Nanobody variants against a mussel R-type lectin

A phenylalanine near the C-terminus of the GM1b/asialo-GM1 oligosaccharide-binding R-type lectin from Brachidontinae marked the site examined here, its ring projecting from a strand towards the nanobody's CDR3. All structures and effects on binding were computed by a predictive model rather than measured.

Target sequence: MSSVTIGKCYIQNRENGGRAFYNLGRKDLGIFTGKMYDDQIWSFQKSDTPGYYTIGRESKFLQYNGEQVIMSDIEQDTTLWSLEEVPEDKGFYRLLNKVHKAYLDYNGGDLVANKHQTESEKWILFKAY

Starting nanobody: QLQLVESGGGLVQAGGSMRLSCAASGTTDIFAMGWHRQAPGKQRELVARIFFKNKYYDDSVKGRFTISRDNTKNTVYLQMNSLKVEDTAVYYCAAISPDALPLAIVLPMYWGQGTQVTVSS

A model of the two together, with the target as the first chain:
Amino acid sequence: MSSVTIGKCYIQNRENGGRAFYNLGRKDLGIFTGKMYDDQIWSFQKSDTPGYYTIGRESKFLQYNGEQVIMSDIEQDTTLWSLEEVPEDKGFYRLLNKVHKAYLDYNGGDLVANKHQTESEKWILFKAY
Amino acid sequence: QLQLVESGGGLVQAGGSMRLSCAASGTTDIFAMGWHRQAPGKQRELVARIFFKNKYYDDSVKGRFTISRDNTKNTVYLQMNSLKVEDTAVYYCAAISPDALPLAIVLPMYWGQGTQVTVSS
């Protein structure tokens, strides 16, 4: 079954206003607080696993491998994320990695993953036209 | 559904000032409000935006433009000082709200109809 939520979106952090990006040319993955560029537009899609999503760019998938947040050439269980709506901040989500049970977070200019719930793990997803 | 109404545009001489306003109606929760502009033959570009505690300004307008928000009225303002001919564009208000209909994980961006700002030399 190919029920897919097709949408190009920005993924923006509530805390610092930064947006997740992946630039293929520089092989650079992180968070950026400045201008809105095309390398900040992600494909957010349902996976074949109910309740899980992929977060894709440049034919690669956002992954947490247990040590680092990186891009993967293939869809696999470590590239699957679920969303937990933040009760006190409606419309914001924590992104929970299926395999490692860690939340997408940031540290400086880097994307990281953290098993503890923090204020820096609150993300809004909104349509890129 | 969220509606955005811009006002305040028009014709102004270079070096002058102008204030744009954008009022949001149809919801009480607005995550972000800001201004984009589109000059003839160019892509629409972000000028200034308020996202919670964070304000953003394009480098071309820093020190000349000031964005502010009146939360009691869900209204955002853009004070434009020291205007240059290259500031000539249609200015569009944009907003993001958790009260999107239909309810969605990926939220839509709402746009106003635009207001023309023309800076003459």

Numbering ran sequentially along each chain, without an antibody scheme. Initially, binder I96, V106, L107 and M109 surrounded that phenylalanine, target F126, while binder F31, F51 and F52 gathered around target F92. Each step was compared with the best design so far, termed the parent sequence.

The first step, N54K in CDR2, weakened predicted binding. The asparagine had lightly brushed target R14 through G17, whereas the lysine lay against N16 alone. A long cationic side chain may have fitted poorly at this turn, close to target R14.

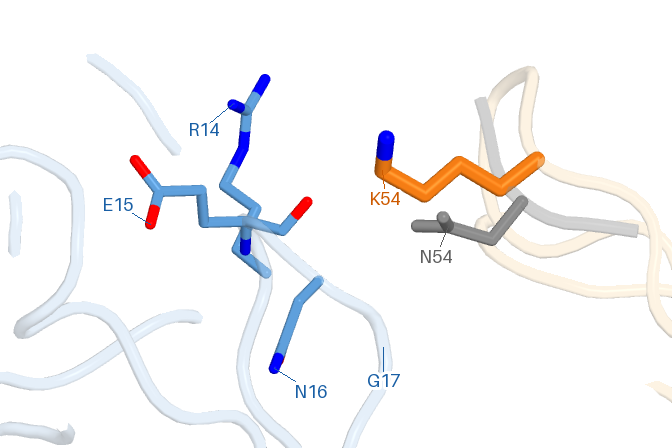
N54K beside target R14 to G17, with the old side chain in gray, the new one in orange and target residues in blue. The close-ups each come from a single predicted structure, whose polar contacts are dashed; the text counts only contacts that most of the models share.

F52V in CDR2 and V106I in CDR3 together ranked better and entered the parent sequence. V52 kept contact with target R14 but lost F92. I106 retained target C9, F44 and L125 through K127, and also reached I6 and G7. Its extra carbon may have filled this largely nonpolar recess more completely, although neither change was tested alone.

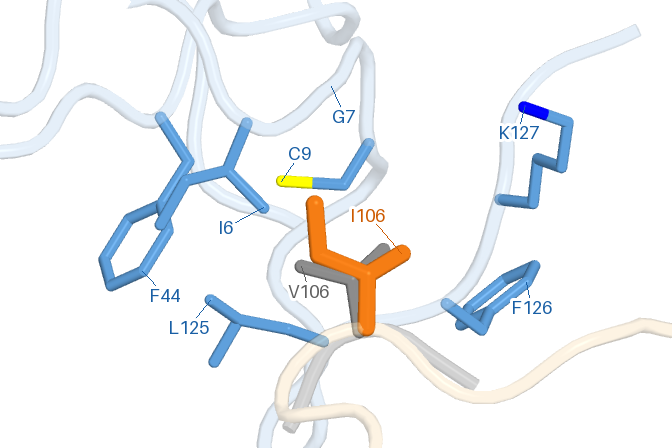
V106I among target I6, G7, C9, F44 and L125 to K127.

L107I in CDR3 left predicted binding about the same and was not kept. Both isomers rested on target I124 and formed backbone hydrogen bonds with the main chain of L125 and K127. Such strand pairing probably depended little on where the side chain branched.

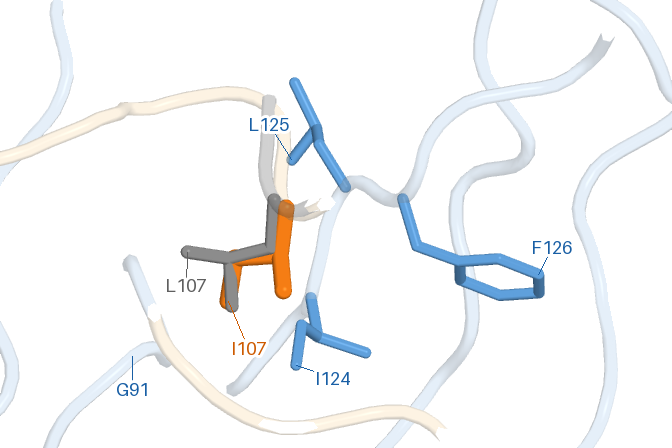
L107I with target G91, I124, L125 and F126.

With D99P in CDR3, the ranking hardly moved, and the parent sequence stood. Proline removed a salt bridge to target K90, and neighbouring binder P98 also lost that lysine. The ion pair may have contributed little, as is common where water competes for charges.

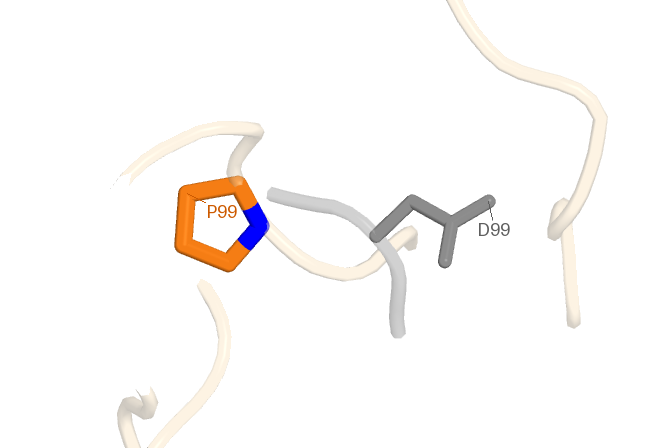
D99P, with the old binder laid onto the new pose and no target residue near enough to draw.

Combining R49L in CDR2 with I105R in CDR3 made the modelled interaction weaker. L49 removed a positive charge near target R19 but gave up a hydrogen bond to Q12. Binder position 105 exchanged target F44 and Y53 for L83 and Y93. Either the lost bond or the charge placed among hydrophobic side chains could have been responsible.

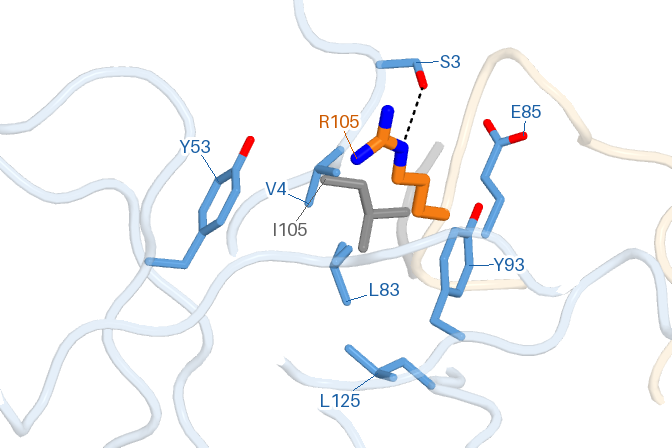
I105R with surrounding target residues, including Y53, L83, E85 and Y93.

F31V in CDR1 strengthened predicted binding and was carried forward. Valine touched target F92 and I124 just as phenylalanine had, so the contacts did not explain the gain. The smaller hydrophobic group may simply have been easier to accommodate.

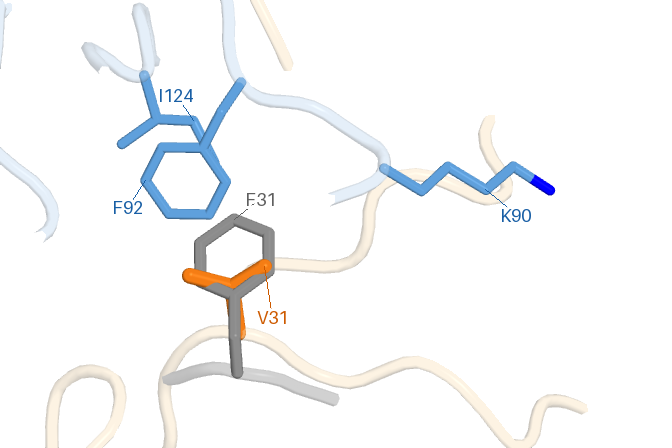
F31V next to target K90, F92 and I124.

The CDR3 change A104L ranked level with the parent sequence and was set aside. Alanine had grazed target T5 and Y93, and leucine grazed only Y93, suggesting a peripheral position where added bulk found little use.

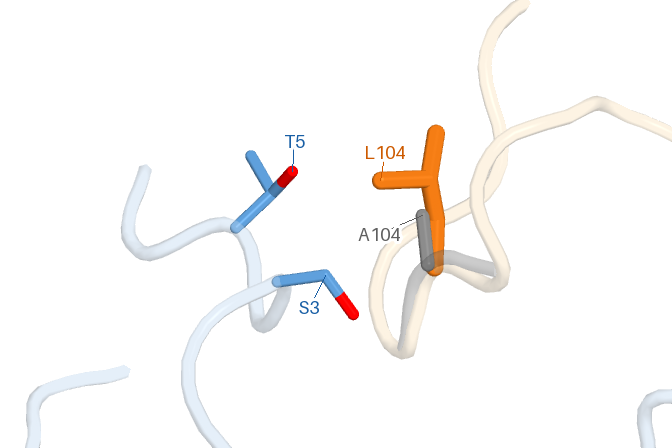
A104L near target S3 and T5.

When I96Y was paired with A104L in CDR3, the design ranked far worse. I96 had leaned on target F126, but the variant could not be placed reliably, leaving its contacts unknown. Since A104L alone had been neutral, the tyrosine was the likely cause, perhaps because its ring crowded the target phenylalanine.

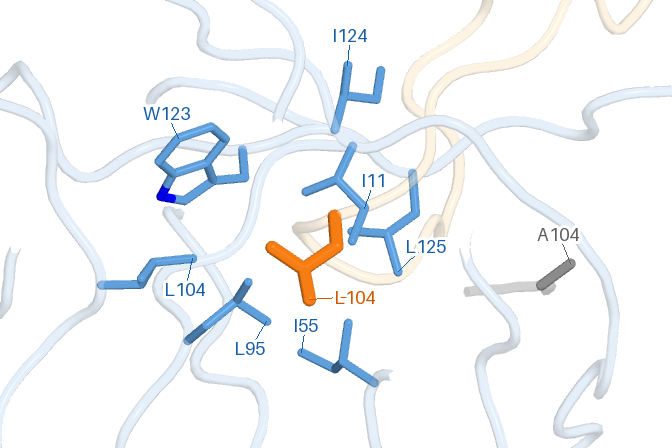
A104L in the variant laid onto the earlier design's pose, with target residues including L95, W123, I124 and L125.

Predicted binding became much weaker with M109Q in CDR3. Methionine had lain against target F126, whereas glutamine held no consistent contact. As the two are similar in length, the loss probably came from replacing a nonpolar thioether with a polar amide beside the ring.

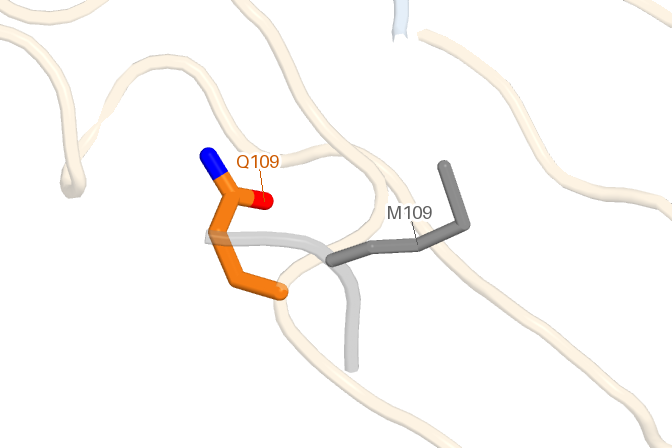
M109Q, with the old binder superimposed on the new pose and no target residue within drawing range.

V31E in CDR1 ranked worse. Glutamate still reached target F92 and I124, but presumably paid a cost for shedding water against them. Of the three side chains compared at this position, the small hydrophobic valine ranked highest.

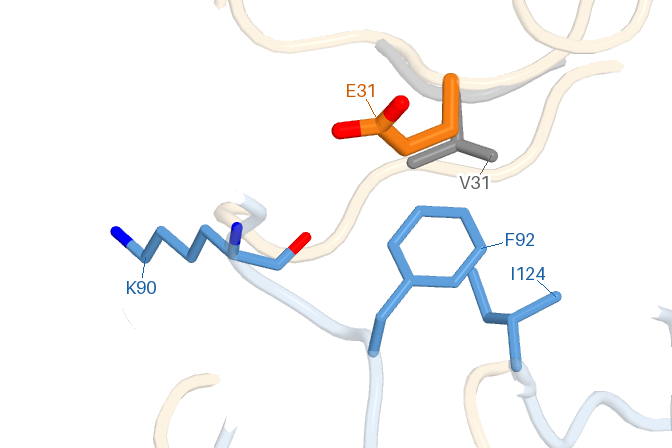
V31E beside target K90, F92 and I124.

The modelled interaction was essentially unchanged by D29N in CDR1, which was not retained. Both residues only skimmed target K90, so the negative charge appeared to matter little.

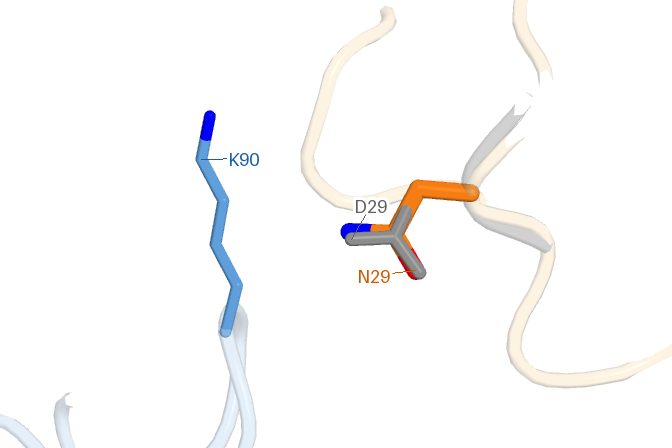
D29N near target K90.

N54D in CDR2, together with M109Q, greatly weakened predicted binding. The parent residues had brushed the target's R14 to G17 turn and covered F126, respectively, but the variant yielded no dependable pose. M109Q alone had already caused a large loss, so the aspartate could not be judged.

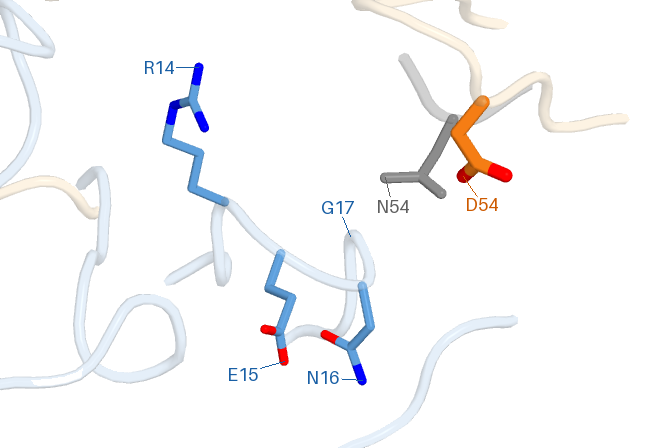
N54D in the variant laid onto the earlier design's pose, beside target R14 to G17.

The CDR2 pair F51H and Y56A ranked far worse. H51 stayed against target Q12, R14 and G17 and hydrogen bonded to the N13 backbone, but lost F92 and I124. A56 gave up target G34 and K35 and only grazed T33, while binder D58 came against K35. Lost aromatic packing was a plausible cause, though it could not be assigned to either change.

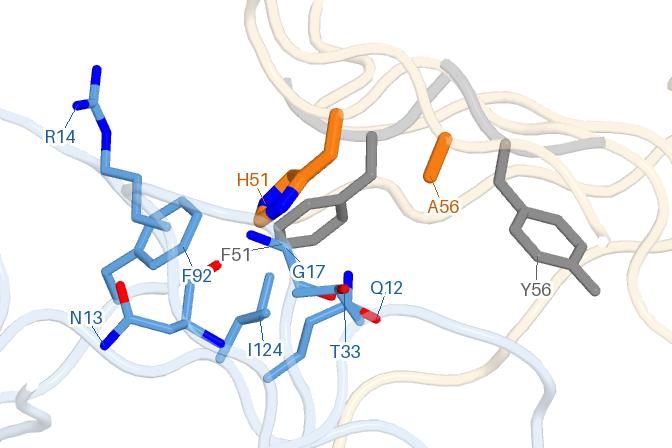
F51H and Y56A with target Q12, N13, R14, G17, T33, F92 and I124.

A32Y in CDR1 and L101A in CDR3 made the modelled interaction stronger, and both joined the parent sequence. Neither position had held a steady contact, and afterwards Y32 merely brushed target Q12 while A101 remained clear. Binder R49 even lost its hydrogen bond to Q12, and binder V31 its contact with target I124. The contacts therefore explained neither the gain nor which change produced it.

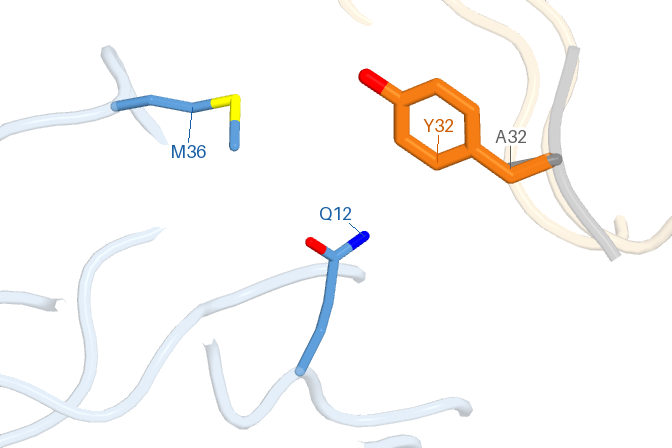
A32Y near target Q12 and M36.

With I96M and I106E in CDR3, predicted binding was much weaker, and neither was kept. M96 preserved contact with target F126. E106, however, retained only target I6 and K127, losing G7, C9, F44, L125 and F126. This suggested that a carboxylate was poorly tolerated in the recess, although an effect of M96 could not be excluded.

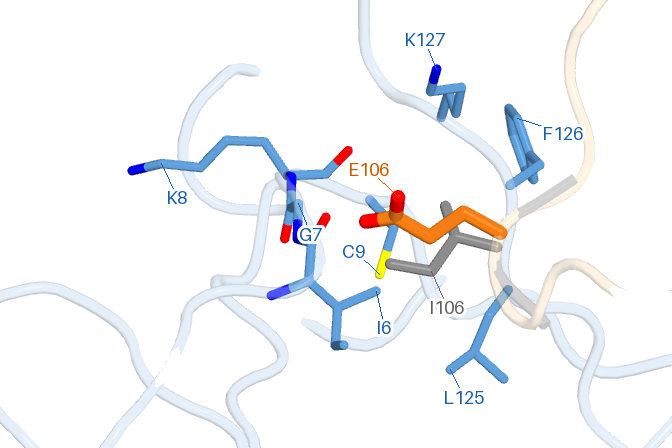
I106E with target I6 to C9 and L125 to K127.

The best design of the series carried F31V, A32Y, F52V, L101A and V106I. It ranked far better than the start, and its interface was predicted with confidence.

Final nanobody: QLQLVESGGGLVQAGGSMRLSCAASGTTDIVYMGWHRQAPGKQRELVARIFVKNKYYDDSVKGRFTISRDNTKNTVYLQMNSLKVEDTAVYYCAAISPDAAPLAIILPMYWGQGTQVTVSS

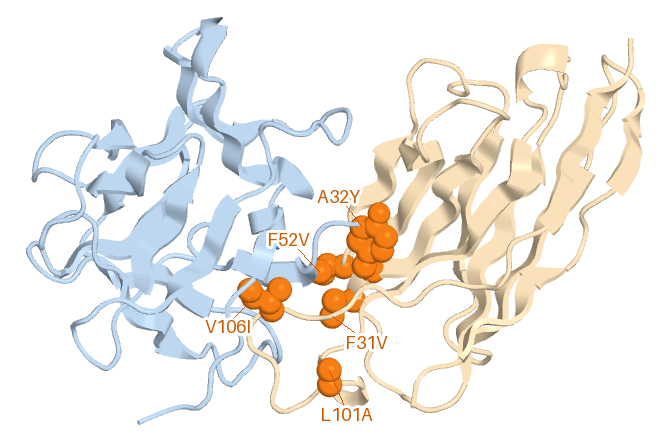
The final complex, with the target in pale blue, the binder in pale orange and side chains differing from the start as orange spheres.

Overall, the predictions favored a binder that covered two hydrophobic patches. Around target F126, they favored nonpolar, non-aromatic side chains: binder I96 and M109 on the ring, I106 extending towards target C9 and F44, and leucine or isoleucine at 107, whose backbone paired with the target strand. Around target F92 and I124, they favored a compact valine at binder position 31 beside the aromatic F51. The best design also kept binder Y56 on the target's G34 and K35 loop, I105 against target F44, and N54 hydrogen bonded to the target E15 backbone.

The changes to avoid, on these predictions, were glutamine at binder position 109, glutamate at 31, lysine at 54 and probably tyrosine at 96. Paired changes argued more tentatively against charge at 105 or 106 and against replacing F51 and Y56 together. Binder positions 29, 99 and 104 tolerated the substitutions tried.